Reading side-chain replacements in a minibinder for a bacterial ferredoxin-type protein

The surface this binder covers is a patch of helices and loops on a bacterial 4Fe-4S ferredoxin-type domain-containing protein, where hydrophobic side chains lie among charged and polar ones. The binder is an 88-residue minibinder.

Target sequence: MYDELKNIVLASGPSAFGVCEVEELRPHFDALPMDQTEGLSHAISIGAPVSAAVLKGCIIGPTRHYLHNYRMTNWTLDLTAAKLSIAIQNRGFSALPIPASQIVDWEKQTAHLSHKMVAIRAGMGWIGRNNLLVHPEYGSKIRLATILTDMPLEADRPLEQDCGECRKCIDVCPVKAISDSHTDWNKAACLEKLKYFAKVHNVGQYICGLCVKVCQP

Starting binder sequence: GRMRTLKRIRRAVRDGFLDAETFLAALQQLRAGNSAAAEALLAGYDDGDYYDDDEDDDDNDEVINAEADELMHLARLAIKSDKGAANQ

Backbone model:
């Protein structure tokens, strides 16, 4: 089943796939009703890269071109998650697709669950200094979605990698929100700048792109 | 004034009119007091934004220079990043 589900995802556009067990992740299900997640033992993480060429235009912050690429990448993930959910259900199991874009508390940047935490446990990457997922191939130029299921699947293992000596994201951050450890990331400073960009760059959404652009392992 | 030119430079790079090298060159001219040379690098940029009418009023050199220095830093980082990618 693992390989069949992976092939469906890869044929649908996304280029990253992993599986983890859910039990230790349940504290990260901030806004999901327990009735919906009860019995769902596994999480499937999928990822699709944003365009590095589009990100080249993000010199002082986000552009409207990056906004569009970001949204279309999220839609690709959402359509793939729907297709995967249908395939799981046709095999007699439950599937709960979680939208790629799911801000339910914009001040705290919380959502239904943390796609990043699922992805890390599913072997998709590690938490970078910028507090984002860093994929071994795409860096932080990746959007993520999650599908929860009761289908028994072989789980992947977290990667044993980190940023090493790279500090490019620290250098580029316009509010110096990024430190050597992701646990020292200044969320409030970053969020304040994202609010500025949403208004001043006319993107209407909390995106930046600067630390994403420079993140290449 | 200089503030109006600075805001036009920022909008031009935001809108994809300037690459990082030209963005840096425009900021350097503004920083050096050469607003006409900076504006020449924006030739052809159509700034149709109605909200910019309020930007003409105050040239505070300390504020302008501080912002230009911050933006030049970002421009230099982008140039460095682009050169690293081309060498790969």
């Amino acid at each position: 089943m693992y390989d069949e589900l992976k092939n469906i995802v890869l044929a649908s556009g996304p280029s990253a796939f992993g599986v983890c067990e859910v039990e230790e992740l349940r504290p990260h299900f901030d806004a999901l009703p327990m009735d919906q997640t009860e019995g769902l033992s596994h999480a499937i993480s999928i990822g699709a890269p944003v365009s590095a060429a589009v990100l080249k235009g993000c010199i002082i912050g986000p552009t409207r071109h990056y906004l569009h690429n970001y949204r279309m990448t999220n839609w690709t993930l959402d359509l793939t998650a729907a297709k995967l959910s249908i395939a799981i259900q046709n095999r007699g199991f439950s599937a709960l697709p979680i939208p790629a874009s799911q801000i339910v508390d914009w001040e705290k940047q919380t959502a239904h669950l943390s796609h990043k935490m699922v992805a890390i446990r599913a072997g998709m990457g590690w938490i970078g200094r910028n507090n984002l997922l860093v994929h071994p191939e795409y860096g932080s130029k990746i959007r993520l979605a999650t599908i929860l299921t009761d289908m028994p699947l072989e789980a992947d293992r977290p990667l044993e990698q980190d940023c090493g000596e790279c500090r490019k994201c620290i250098d580029v951050c316009p509010v110096k929100a990024i430190s050597d450890s992701h646990t020292d990331w200044n969320k409030a400073a970053c969020l304040e700048k994202l609010k500025y960009f949403a208004k001043v760059h006319n993107v209407g959404q909390y995106i930046c792109g600067l630390c994403v652009k420079v993140c290449q392992p | 004034g200089r503030m109006r030119t600075l805001k036009r430079i920022r909008r031009a790079v935001r809108d994809g009119f300037l690459d990082a090298e030209t963005f840096l060159a425009a900021l350097q001219q503004l920083r050096a007091g050469n607003s006409a040379a900076a504006e020449a690098l924006l030739a052809g940029y159509d700034d149709g934004d109605y909200y910019d009418d309020d930007e003409d009023d105050d040239d505070n050199d300390e504020v302008i220079n501080a912002e230009a220095d911050e933006l030049m830093h970002l421009a230099r980082l982008a140039i460095k990043s682009d050169k690293g990618a081309a060498n790969q």

Every structure and binding outcome here is a computed prediction, with no laboratory measurement behind it. Each round makes one replacement in the parent sequence, meaning the best design so far, and is judged against it. Residues belong to the binder unless marked as the target's.

1. Q: S81→Y puts an aromatic ring in helix 4. The serine's contacts are unknown, because the starting design cannot be placed reliably on the target. Is this likely to make the binder stickier? A: Yes, it is predicted to be far stickier, and it becomes the parent sequence. Y81 lies against target K168, D171, V172 and V214 and hydrogen-bonds to that aspartate. The ring probably anchors the helix by covering the valines, while its hydroxyl suits their polar surroundings.

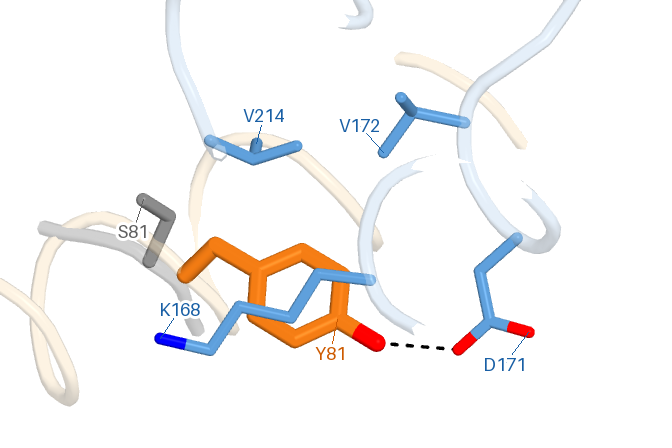
S81→Y beside target K168, D171, V172 and V214, with the old side chain in gray, the new one in orange and target residues in blue. These views use one predicted model apiece and draw its polar contacts as dashes; the discussion ignores those that don't recur across predictions.

2. Q: R14, in helix 1, hydrogen-bonds to the backbone of target V200 and rests against target H201. Does R14→Y compromise binding relative to the parent sequence? A: No, predicted binding roughly matches it, and the parent stays. Tyrosine makes the same contacts, which suggests that they do not depend on a positive charge.

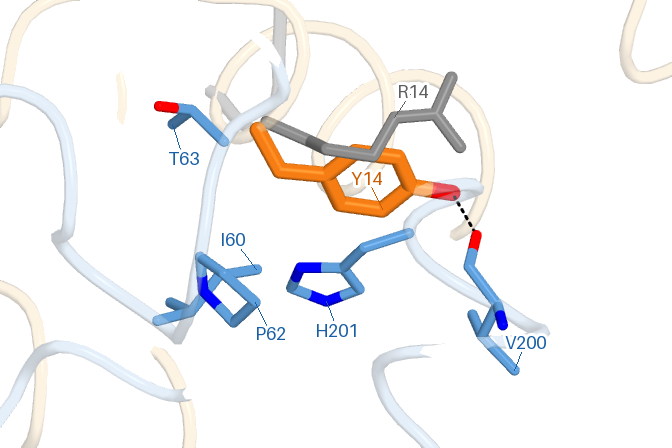
R14→Y with target I60, P62, T63, V200 and H201.

3. Q: D82, in helix 4, only grazes target K56. In your view, does D82→E make the binder stick better? A: No, computed binding stays roughly where it was, so D82 is retained. The longer acid still just grazes the lysine. Elsewhere, K80 gains a salt bridge to target D171 while R14 loses its hydrogen bond to target V200, changes that may offset each other.

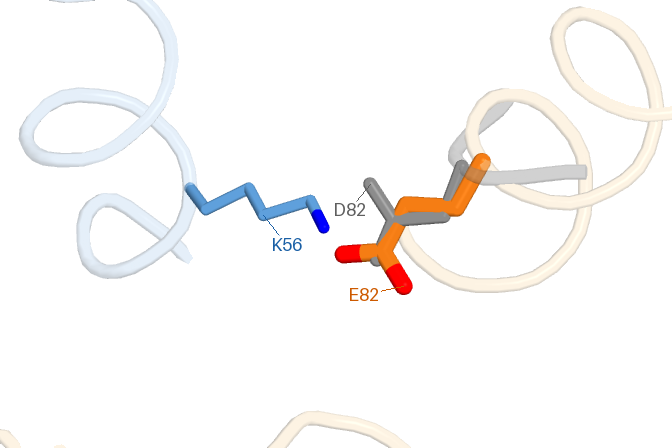
D82→E with target K56.

4. Q: R14→S shortens the helix 1 side chain that reaches target H201 and the backbone of target V200. Plainly, does it help or harm? A: Neither, really, in the prediction, and the parent is unchanged. Serine only brushes target I60, T63, R64 and H201, but R10 picks up a hydrogen bond to that histidine and may make up the difference.

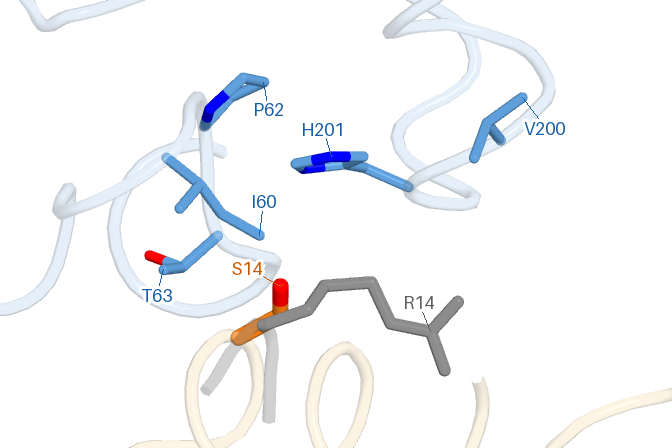
R14→S with target I60, P62, T63, V200 and H201.

5. Q: L77, in helix 4, sits against target D171 and V172. If the budget covers only variants that improve binding, does L77→Y qualify? A: It doesn't; predicted binding falls sharply, and L77 stays. The binder no longer has a dependable placement. Leucine shares this patch with Y81, a helical turn away, so there may be no room for another large ring.

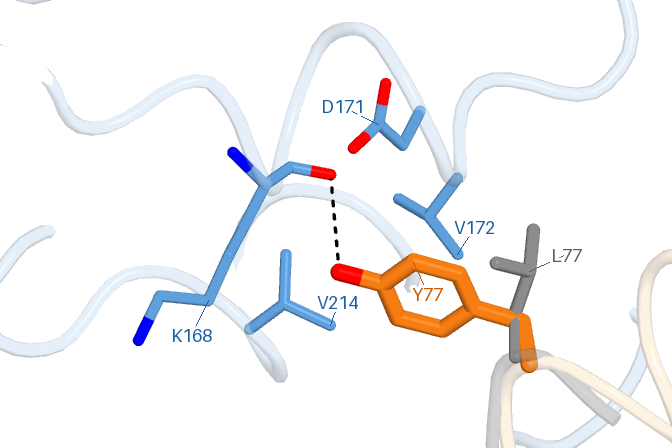
L77→Y with target K168, D171, V172 and V214.

6. Q: L71, also in helix 4, contacts target I60. Quick question: does L71→I make the binder bind better? A: No, it is modelled to bind worse and is dropped. Isoleucine still meets target I60, but R10 and R14 change hydrogen-bond partners, R14 comes near the like charge of target R64, and L77 leaves target D171. Branching next to the backbone suits a helix less well and may shift how this one sits.

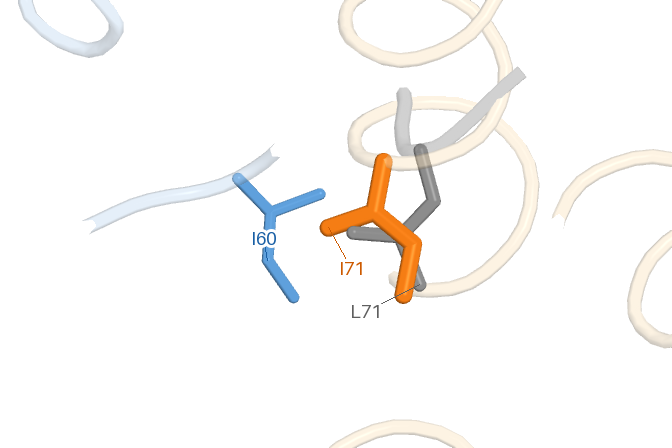
L71→I with target I60.

7. Q: F23, in helix 2, presses against the target's loop residues I59 and I60. Is F23→T likely to make the binder stickier? A: Yes, it is expected to be much stickier, and T23 joins Y81 in the parent sequence. Threonine hardly reaches the isoleucines. However, R10 now leans on target H201 and hydrogen-bonds to it, while R14 trades its bond to target V200 for a backbone-to-backbone one with target R64. The smaller residue probably lets helix 1 settle more favorably, although similar hydrogen bonds appear with L71→I and so cannot be the whole explanation.

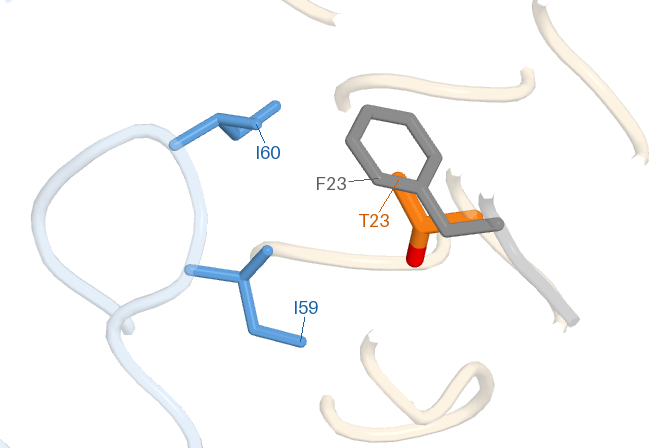
F23→T with target I59 and I60.

8. Q: L77→P replaces the helix 4 leucine that lies on target D171 and V172. Does it compromise binding relative to the parent sequence? A: Yes, severely, according to the prediction, and the parent is kept. No trustworthy bound arrangement emerges. Proline lacks the backbone NH that a helix uses for hydrogen bonding, so it probably distorts the segment carrying Y81 as well as removing leucine's fit.

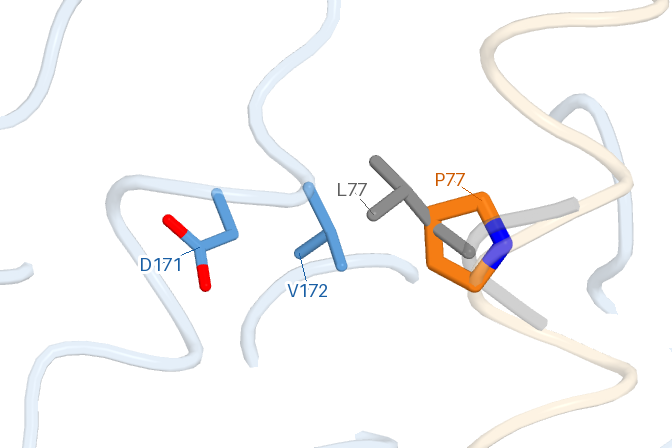
L77→P with target D171 and V172.

9. Q: D54 lies in a binder loop and has no lasting contact with the target. Would you expect D54→E to make the binder stick better? A: No, modelled binding is about the same, and D54 remains. Glutamate finds no steady partner either, as seems reasonable for a swap that keeps the charge and lies away from the interface.

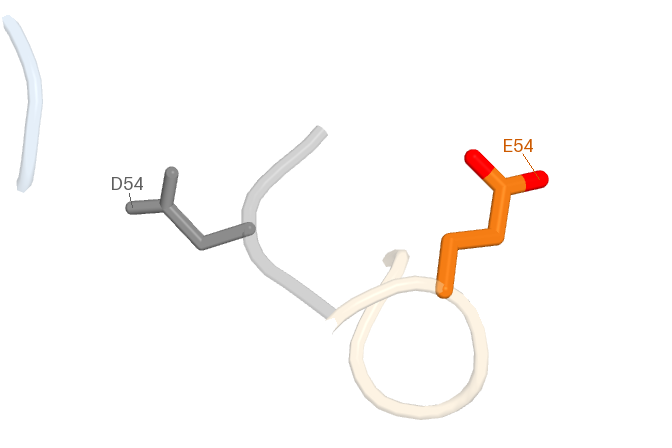
D54→E, with the old binder laid onto the new pose and no target residue close enough to draw.

10. Q: R10, in helix 1, stretches across target I60, Y196, V200 and H201, hydrogen-bonding to the tyrosine and the histidine. Put simply, does R10→G help or harm? A: It harms predicted binding, so R10 stays. Glycine keeps just a faint contact with target I60. R14 moves from target R64 to target I60, and D82 gains a salt bridge to target K56. These adjustments apparently cannot replace arginine's long chain and polar tip, and glycine may also loosen the helix.

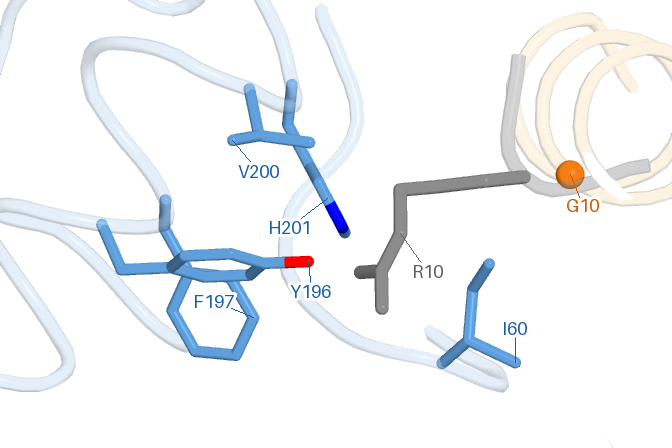
R10→G with target I60, Y196, F197, V200 and H201.

11. Q: L71→V trims the helix 4 side chain resting on target I60. With room only for variants that improve binding, does it qualify? A: It doesn't; computed binding goes down, and L71 is kept. Valine still touches target I60, so the contacts do not explain the loss. Like isoleucine, it branches next to the backbone, which suggests that leucine's shape or helix preference matters.

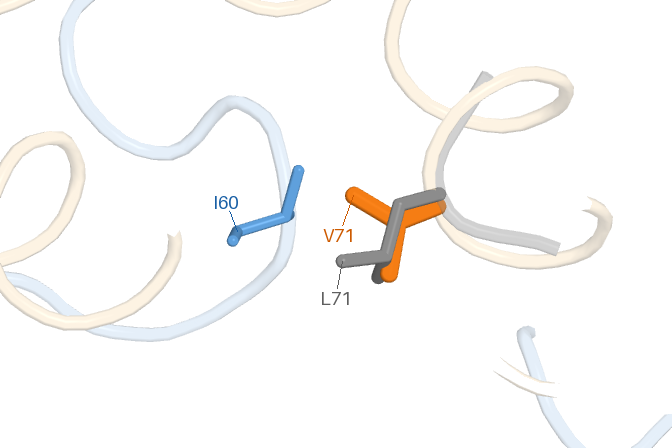
L71→V with target I60.

12. Q: G84, late in helix 4, makes no persistent contact with the target. Quickly, does G84→E make the binder bind better? A: Yes, predicted binding goes up, and E84 enters the parent sequence. The glutamate only skims target K168, so direct contact explains little. A loose attraction to that lysine, or a steadier helix once glycine is gone, could account for the gain.

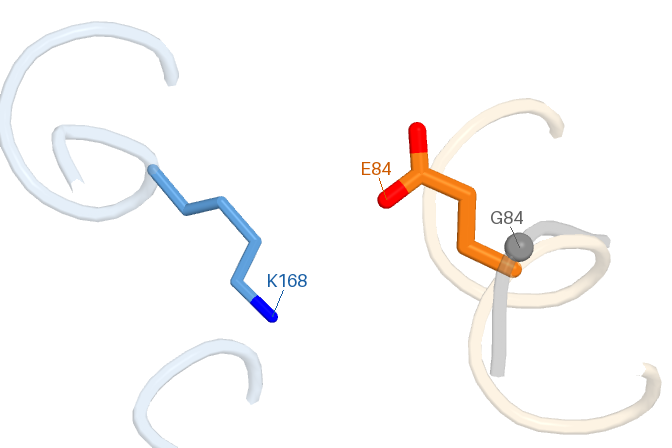
G84→E with target K168.

13. Q: R14 now rests against target R64 and H201 and hydrogen-bonds to the backbone of each, with its positive charge near that of the target arginine. Is R14→E likely to make the binder stickier? A: No, it is predicted to be less sticky, and R14 stays. Glutamate keeps the contact with target H201 but not the hydrogen bonds, and R10 stops leaning on that histidine. No salt bridge to target R64 appears, so the lost contacts probably outweigh any relief from repulsion.

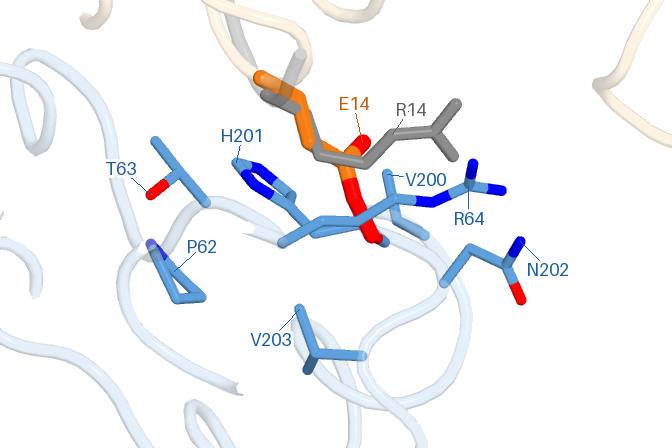
R14→E with target residues including R64, V200, H201 and N202.

14. Q: T23 is only in light contact with target I59 and I60. Does T23→F, which restores the starting residue, compromise binding now that E84 is present? A: Yes, modelled binding is weaker, and T23 is retained. The ring covers the isoleucines again and R14 regains its bond to target V200, but R10 loses its hold on target H201 and its packing against target Y196. Bulk in helix 2 seems to cost contacts in helix 1.

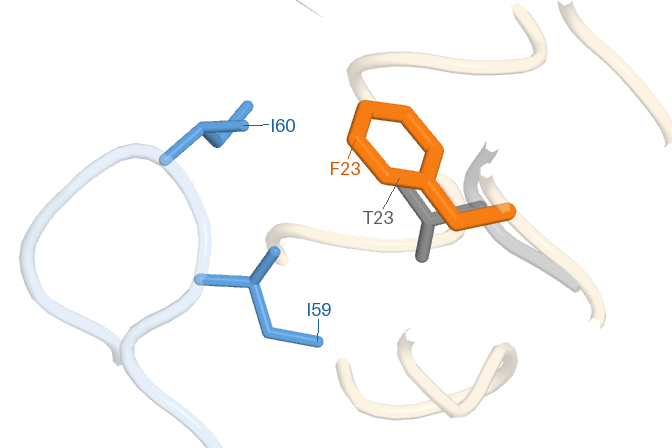
T23→F with target I59 and I60.

15. Q: T23→Y exchanges the small hydroxyl-bearing residue at the edge of target I59 and I60 for a large one. In your judgment, does the binder stick better? A: No, predicted binding is far worse, and the parent stands. Tyrosine lies on the isoleucines, while R10 loses packing against target H201, R14 loses its bond to that histidine's backbone, and Y81 loses packing against target D171. The ring may act as a wedge that disturbs helices 1 and 4 together.

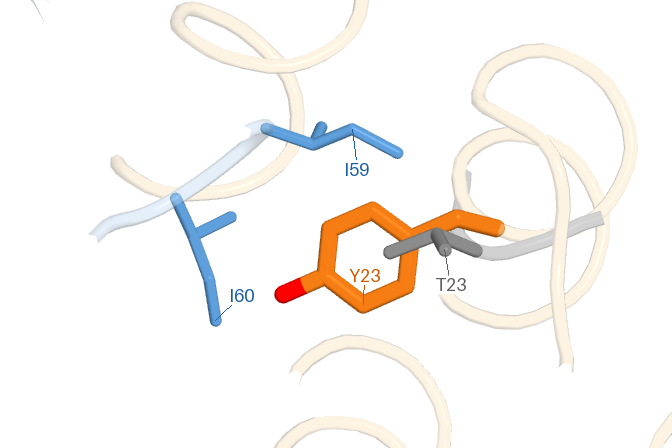
T23→Y with target I59 and I60.

16. Q: T23→M puts a flexible hydrophobic chain where threonine just reaches target I59 and I60. Plainly, does it help or harm? A: It harms computed binding and is set aside. Methionine settles on the isoleucines, but E70 loses its salt bridge to target K193 and L74 parts from target L210. Even a flexible side chain seems too large here for helix 4 to keep its place.

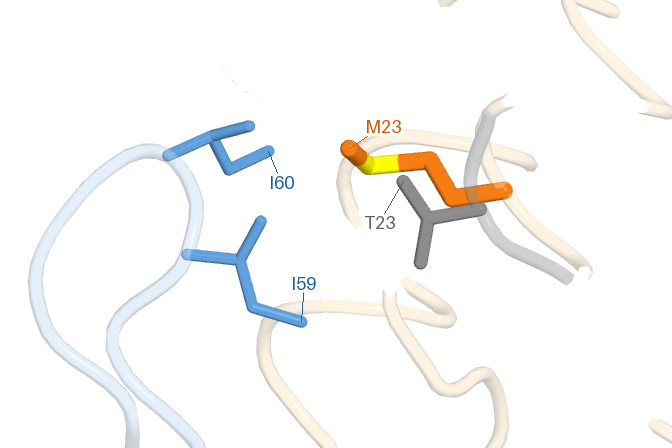
T23→M with target I59 and I60.

17. Q: R14→P replaces the helix 1 arginine that touches and hydrogen-bonds to target R64 and H201. On a budget reserved for improved binding, does it qualify? A: It doesn't; binding is predicted to drop, and R14 remains. Proline keeps the backbone bond to target R64 and the contact with target H201, and Y50 now meets target N202. However, R10 loses its packing against target I60 and Y196 and its hydrogen bond to target H201. Proline probably distorts the helical turn that positions R10.

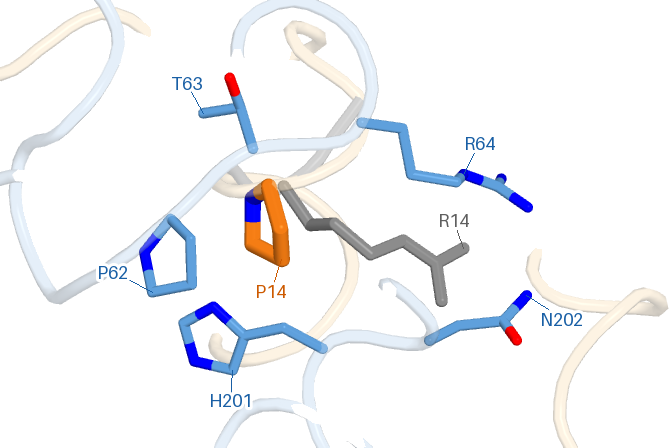
R14→P with target P62, T63, R64, H201 and N202.

The best design overall is the parent sequence from round 12. It carries S81→Y, F23→T and G84→E, has a confidently modelled interface, and is predicted to bind far better than the start.

Final binder sequence: GRMRTLKRIRRAVRDGFLDAETTLAALQQLRAGNSAAAEALLAGYDDGDYYDDDEDDDDNDEVINAEADELMHLARLAIKYDKEAANQ

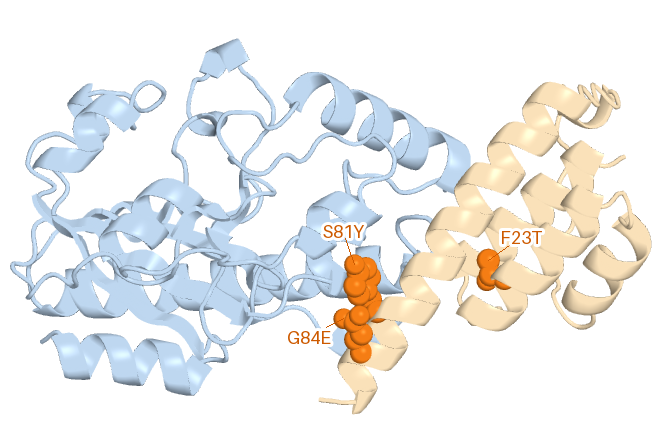
The whole final complex, with the target in pale blue, the binder in pale orange and the side chains that differ from the start as orange spheres.

Against this target, the predictions favor a hydrophobic stripe along helix 4: tyrosine at 81 over target V172 and V214, hydrogen-bonded to target D171, with leucines at 77 and 71. L74 continues the stripe across target I60, P174 and L210, while V13, A20 and A78 gather around target I59, though these positions are not varied. Acidic residues suit the bordering lysines. In the final model, E70 pairs with target K193, D82 pairs with target K213, and E84 lies near target K168.

In helix 1, the predictions favor arginine at 10, long enough to span target I60, Y196, V200 and H201. Arginine also serves at 14, where tyrosine and serine do about as well in the earlier parent carrying F23. In helix 2, position 23 does best with the small threonine, since each larger residue tried touches the target more but loses contacts elsewhere. The changes to avoid are bulk at 23, glycine at 10, glutamate or proline at 14, isoleucine or valine at 71, and tyrosine or proline at 77.